Target, a BLUF domain-containing protein from Paracoccus: MTSDLADIEGLAYYLYRSAARPGLNGEDLQLILSSARRRNQSLGLTGCLHHEDGLFFQWLEGPADGLREVVALLEADERHQDLLVLDQGALQHRRFQDWRMRFSDRDRASLMDWFAGSDSSTVHRGDYVGGVVAFMMSVTV

Starting binder: MEEEKLKIFFYALSIAFSKGDLKGFREYVWDLMIFAFELNIPSKEFKDKIKEFKKQYKEMKKKQ

Structure prediction before any mutation:
Amino acid sequence: MTSDLADIEGLAYYLYRSAARPGLNGEDLQLILSSARRRNQSLGLTGCLHHEDGLFFQWLEGPADGLREVVALLEADERHQDLLVLDQGALQHRRFQDWRMRFSDRDRASLMDWFAGSDSSTVHRGDYVGGVVAFMMSVTV
Amino acid sequence: MEEEKLKIFFYALSIAFSKGDLKGFREYVWDLMIFAFELNIPSKEFKDKIKEFKKQYKEMKKKQ
Repeated sequence: MTSDLADIEGLAYYLYRSAARPGLNGEDLQLILSSARRRNQSLGLTGCLHHEDGLFFQWLEGPADGLREVVALLEADERHQDLLVLDQGALQHRRFQDWRMRFSDRDRASLMDWFAGSDSSTVHRGDYVGGVVAFMMSVTV
Repeated sequence: MEEEKLKIFFYALSIAFSKGDLKGFREYVWDLMIFAFELNIPSKEFKDKIKEFKKQYKEMKKKQ
């Protein structure tokens, strides 16, 4: 049974990728980050956002109530499209507890370089998800 | 068919590689990964192709 946030009462996570709206620039990114950090602080959420080649990859974690609220906002957000849930579920321990939203982009670290350097396949769903998570955990800022 | 779309992605990668078009190559890789994720295709069938595009990507980066 695939996990769904609606059935989770405690700590949860949500991992997705999406395509940034064409024409989105650095000023737009800063506005996205500042509003996400404010919202995360008020809802008890932590996480990271990676932007590379016009794609967003985001891990969000925290109390399931707040997470569901943010997920609904993400699904309606016109600043990106083609949202694809990569994984979601219950979480025992936060992975980004010091970060209201840690940000990285291709100048800091490249997800594609990470996949190219790994020994694992990236076509199987589990390997792709695991690779994205491992990359996010490897980035230091 | 979805399998034919995967072949088209791999063909596009080989063309971008032959032209030295790293930007185009990266775009096709992202599309391939999402398409393969949605299909949940067993990795065994595409293992050699995955190894090939990783090798091609690394070679293109060295030329920069």

On the target, the site combines strand residues, including F57, L84 and L86, with acidic E52 and D53 and a helix-and-loop stretch from S110 to V129. The binder meets it mainly through its second and third helices. Structures and outcomes are computed, not measured, so every statement about binding is a prediction. Each mutant is compared with the template, the best design so far.

What follows from F to Y at position 37 and K to E at position 54?

Prediction: Binding is far weaker, and no reliable complex emerges. In the template, F37 on helix 2 rests against the target's L84, L86, R125 and Y128, while K54 on helix 3 hydrogen-bonds to the target backbone at F115, S118 and S120. A hydroxyl may fit poorly among the leucines, and glutamate cannot donate those bonds.

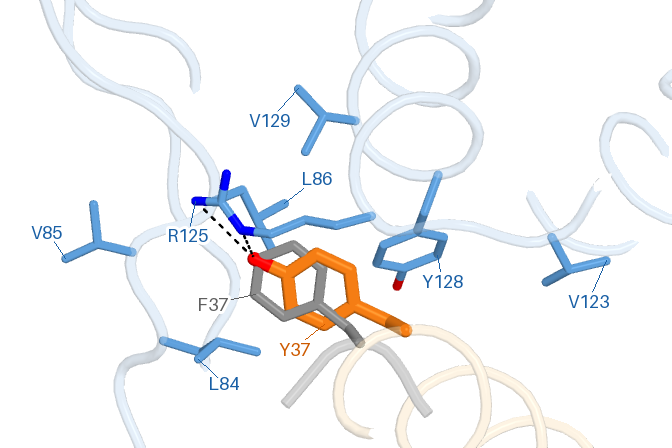
F to Y at position 37 near target L84, L86, R125 and Y128, with the old side chain gray, the new orange and the target blue. In every panel, a dashed line is a polar contact in that particular model; the text follows the consensus of the predictions, so the two can differ.

How does a mutant with W to L at position 30 and K to V at position 54 fare?

Prediction: It scores far below the template, with its placement uncertain. W30, on helix 2, covers the target's L55, F57, L111 and M112 and hydrogen-bonds to D53. Leucine is smaller, and neither new side chain can hydrogen-bond, so either substitution could be responsible.

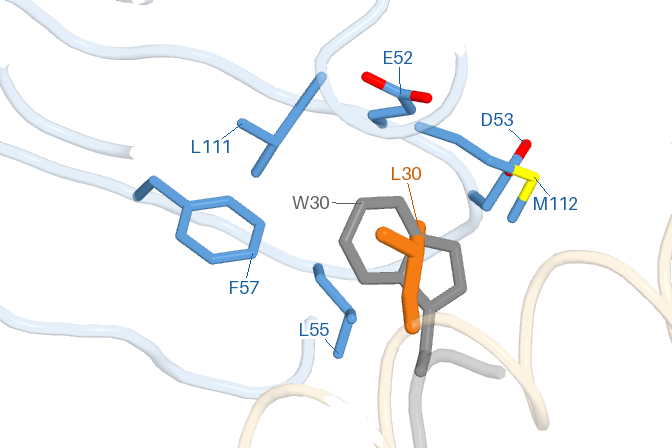
W to L at position 30, with target D53, L55, F57 and M112.

What about M to R at position 33 and E to D at position 38?

Prediction: Affinity is expected to fall sharply, and the model finds no dependable arrangement. M33 lies against the target's F115 and Y128, where a charge may be costly to bury. E38 has a backbone hydrogen bond to target R125, which aspartate could in principle keep.

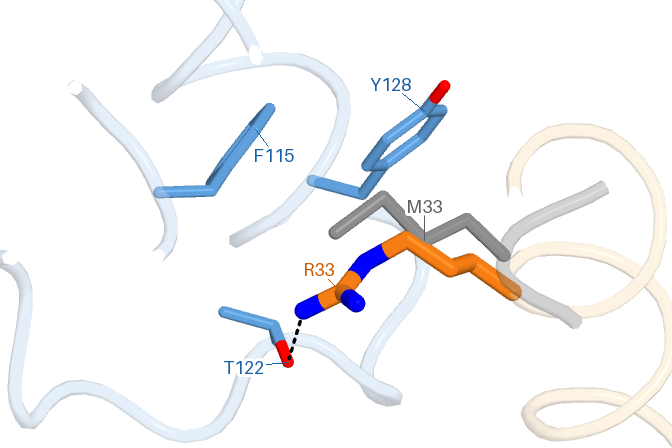
M to R at position 33, with target F115, T122 and Y128.

What is the effect of F to L at position 37 and K to Y at position 58?

Prediction: Binding is weaker. L37 still touches the target's R125 and Y128 but misses L84 and L86, suggesting it is too short. Binder E38 and N40 also lose R125. Y58 keeps contact with target A116 and shifts the backbone hydrogen bond from there to G117.

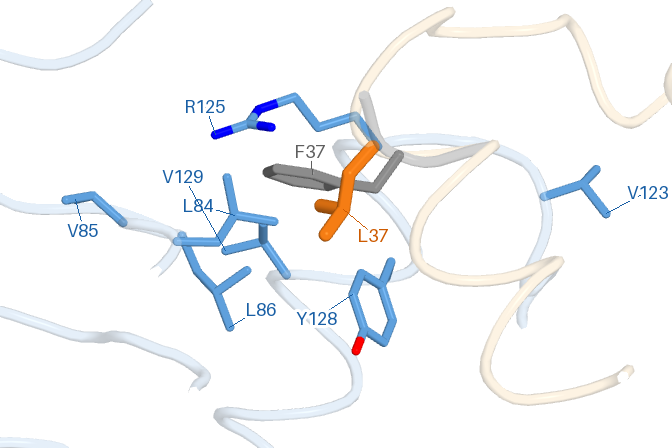
F to L at position 37, with target L84, L86, R125 and Y128.

How do W to H at position 30 and Y to K at position 57 compare with the template?

Prediction: The mutant scores far lower and has no trustworthy binding mode. Histidine offers less nonpolar surface than W30. Binder Y57, on helix 3, lies against the target's M112, D113 and A116 and hydrogen-bonds to D113. Lysine could pair with that acid but lacks the flat ring.

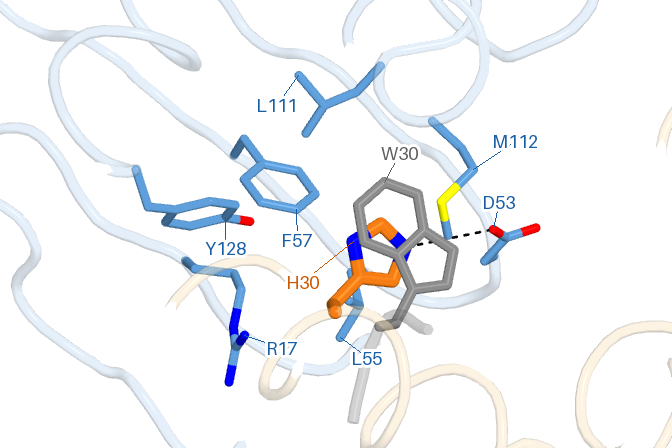
W to H at position 30, with target D53, L55, F57 and M112.

What happens with N to K at position 40 and Y to E at position 57?

Prediction: The pair is expected to reduce affinity greatly, leaving the docking unresolved. N40, in the loop between the two helices, touches target R125. Both substitutions may bring like charges together: lysine near R125 and glutamate near target D113.

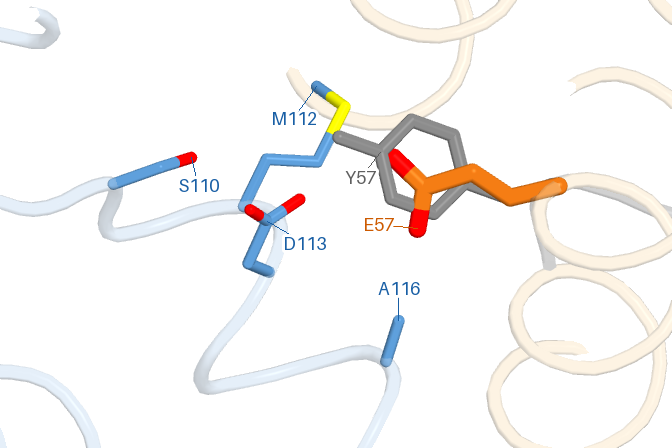
Y to E at position 57, overlaid on the template's pose, with target M112, D113 and A116.

And I to A at position 41 with Y to R at position 57?

Prediction: Binding is much weaker, with no settled complex. Loop residue I41 only grazes the target's V123 and H124, so losing Y57 seems the likelier cause, though the two are not separated. A positive charge facing D113 may be a poor exchange for the ring.

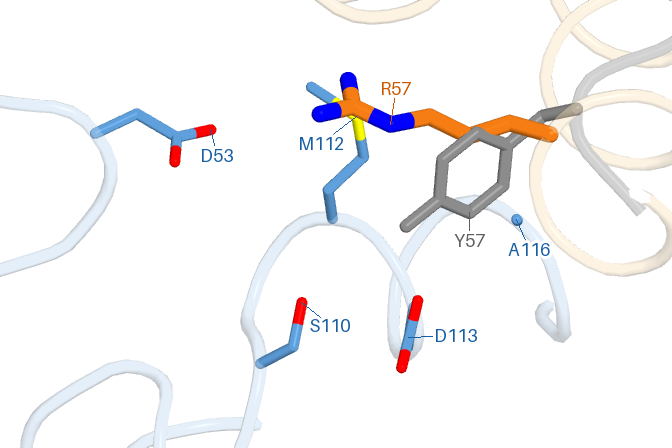
Y to R at position 57, overlaid on the template's pose, with target M112, D113 and A116.

Where do N to G at position 40 and Y to F at position 57 leave the design?

Prediction: It scores below the template. Binder F57 preserves the ring's packing but has no hydroxyl to bond with target D113, and G40 merely brushes R125. New contacts from binder F46 and K47 to target V123 apparently do not compensate.

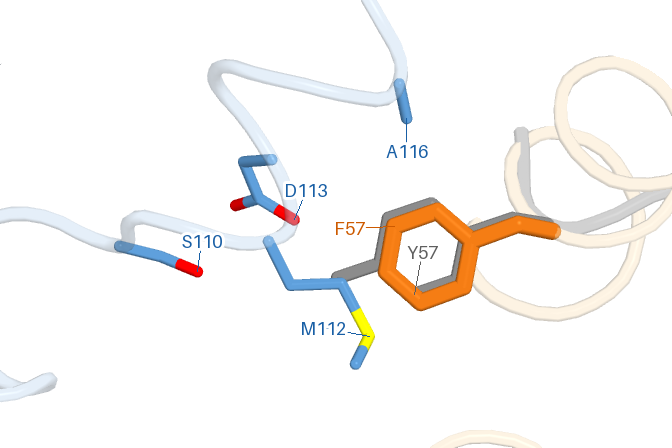
Y to F at position 57, with target M112, D113 and A116.

What comes of F to L at position 37 and I to L at position 50?

Prediction: These substitutions are expected to reduce affinity. L37 again misses the target's L84 and L86, and its backbone bond to R125 disappears, as does that of binder E38. On helix 3, L50 touches target T122 instead of V123.

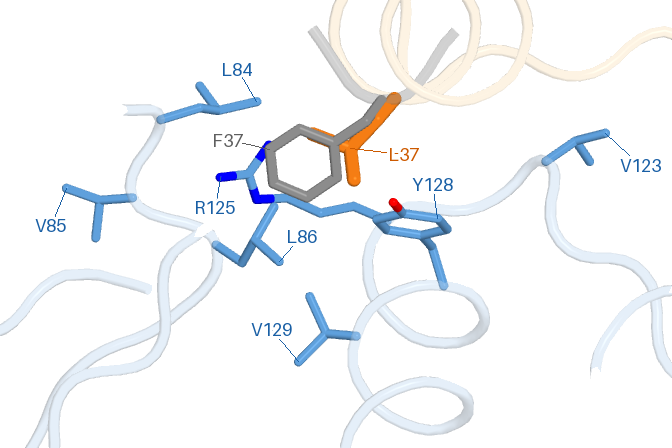
F to L at position 37, with target L84, L86, R125 and Y128.

How does the binder respond to M to F at position 33 and Y to W at position 57?

Prediction: Binding is weaker. Both rings keep their predecessors' packing partners, but W57 makes no hydrogen bond to target D113, and binder K58 loses its bond to A116. The added bulk may disturb the fit.

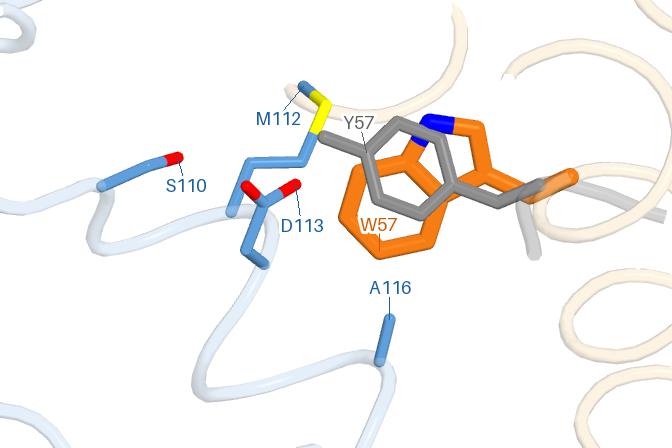
Y to W at position 57, with target M112, D113 and A116.

What follows from M to Q at position 33 and I to G at position 34?

Prediction: The pair is expected to enhance affinity, and this mutant becomes the template. Q33 keeps target Y128 and trades F115 for polar T122. G34 gives up isoleucine's packing against the target's R17, L84 and Y128. Meanwhile, binder W30 gains a backbone hydrogen bond to R17, L32 reaches V123, and F37 reaches V129. Removing bulk may let helix 2 settle closer, though neither substitution is tested alone here.

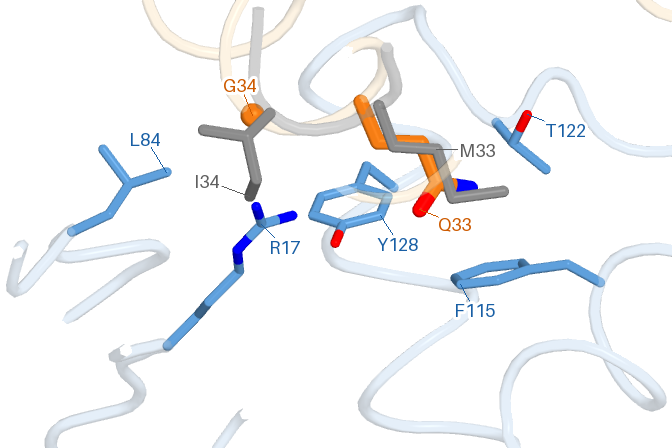
M to Q at position 33 and I to G at position 34, with target R17, L84, F115, T122 and Y128.

What about E to K at position 38 and Y to W at position 57?

Prediction: The mutant scores far below the template. K38 still touches target L84 but loses the backbone bond to R125, perhaps through charge repulsion. W57 does hydrogen-bond to target D113 this time, although it packs less against that residue, so the bond alone does not seem sufficient.

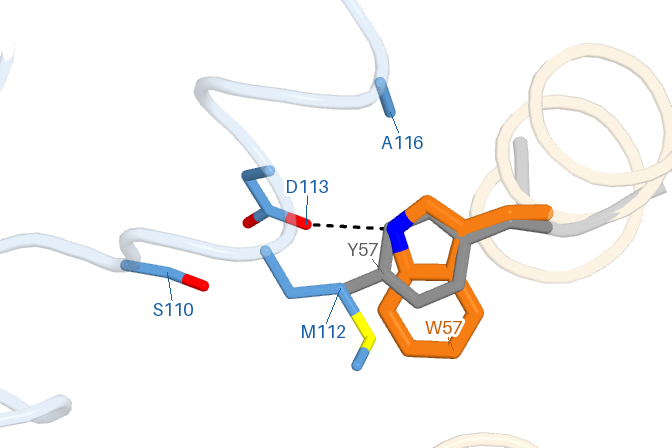
Y to W at position 57, with target M112, D113 and A116.

What is the effect of K to S at position 54 and Y to A at position 57?

Prediction: Binding is far weaker. Neither short side chain holds a lasting contact with the target. Helix 3 loses both the lysine's bonds to the target backbone and the tyrosine's packing and bond to D113, which probably removes much of its grip.

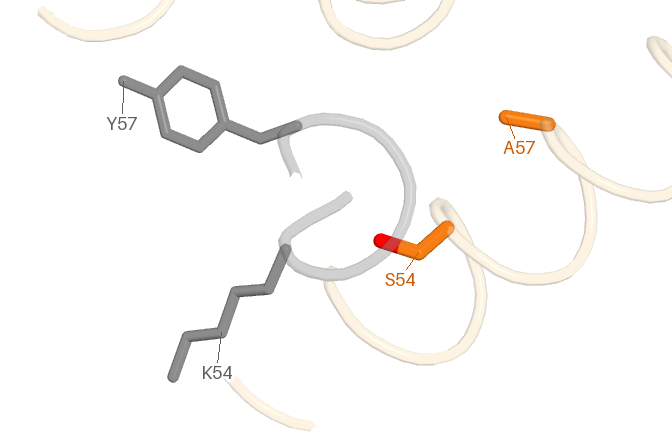
K to S at position 54 and Y to A at position 57, with the old binder overlaid on the new pose and no target residue near enough to draw.

How do I to V at position 41 and M to L at position 60 fare?

Prediction: Binding is stronger, and both substitutions enter the template. V41 skims the target's V123 and H124 as isoleucine did, and position 60, on helix 3, has no persistent target contact before or after. Binder I50 newly touches target S121, but the contacts do little to explain the gain.

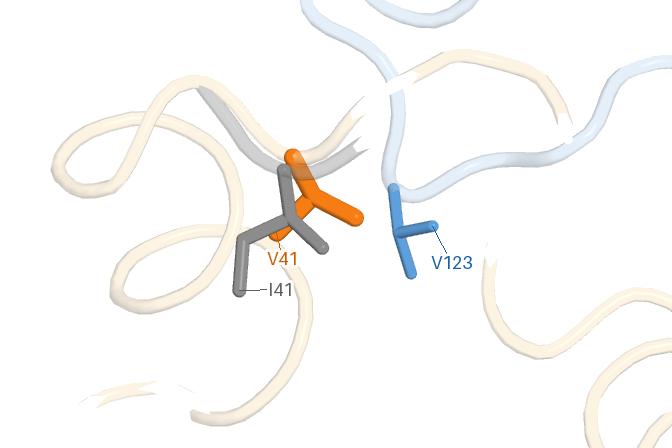
I to V at position 41, with target V123.

What happens with Q to M at position 33 and S to T at position 43?

Prediction: The mutant scores below the template. M33 regains target F115 while keeping T122 and Y128, and loop residue T43 adds V123 to its contact with H124. Binder I50 loses S121. The contacts give no clear reason for the decline, a reminder that touching more residues need not help.

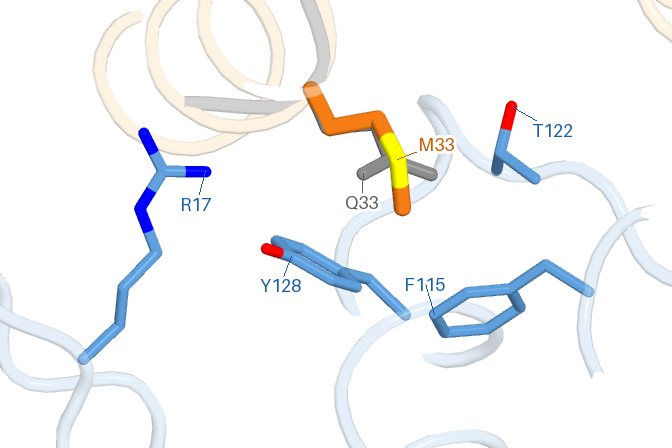
Q to M at position 33, with target F115, T122 and Y128.

What comes of Q to D at position 33 and F to I at position 37?

Prediction: Affinity is expected to drop steeply. D33 loses target T122 and puts a charge beside Y128. I37 loses the target's L84, L86 and V129, along with the backbone bond to R125. Both side chains may be too short for their places.

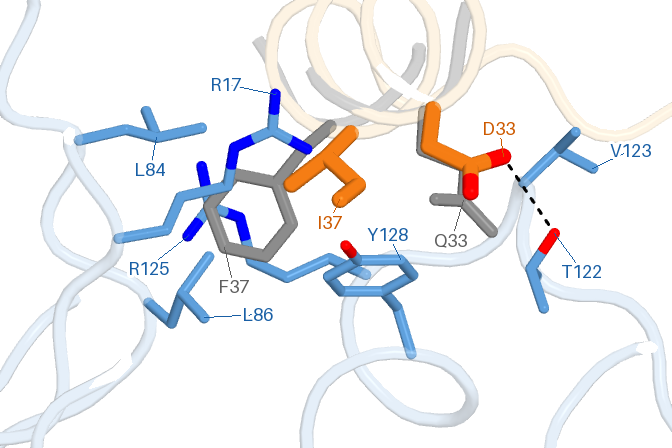
Q to D at position 33 and F to I at position 37, with target L84, L86, T122, R125 and Y128.

And V to S at position 41 with Y to M at position 57?

Prediction: Binding is much weaker. M57 keeps the target's M112 and A116 but loses D113, and S41 no longer holds any contact. Binder R26 gains a salt bridge to D113, while L32 and A36 lose V123, suggesting a shift of helix 2.

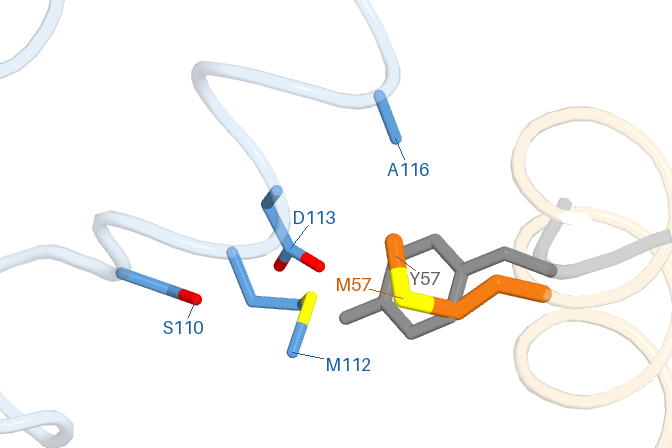
Y to M at position 57, with target M112, D113 and A116.

The best design carries M to Q at position 33, I to G at position 34, I to V at position 41 and M to L at position 60. Its predicted binding is far stronger than the starting binder's, and its interface is modelled with confidence.

Final binder: MEEEKLKIFFYALSIAFSKGDLKGFREYVWDLQGFAFELNVPSKEFKDKIKEFKKQYKELKKKQ

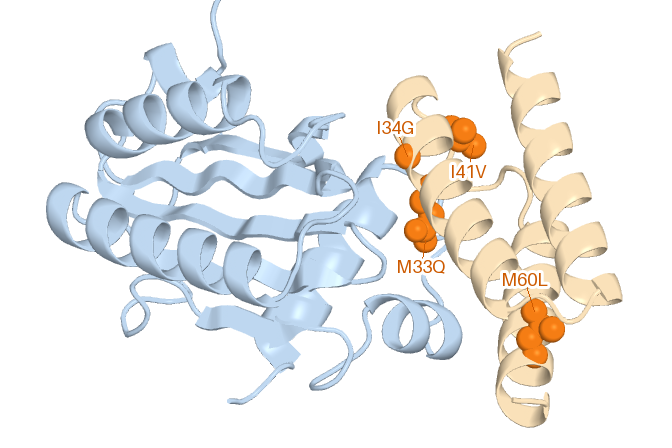
The final complex, with the target pale blue, the binder pale orange and the changed side chains as orange spheres.

For this target, the predictions favor aromatic anchors on helix 2: W30 over the target's L55, F57, L111 and M112, and F37 against L84, L86 and Y128. Between them, they favor neutral, polar Q33 together with tiny G34. On helix 3, they favor long, positive K54 for bonding to the target backbone and Y57 for combining a ring with a hydrogen bond to D113. Binder R26 and K61 supply salt bridges to target acids, though neither is varied.

The predictions disfavor smaller residues at binder positions 30, 37 and 54, charges at 33, lysine near target R125, and every tested replacement of Y57. Because all substitutions come in pairs, these preferences for individual positions remain inferences.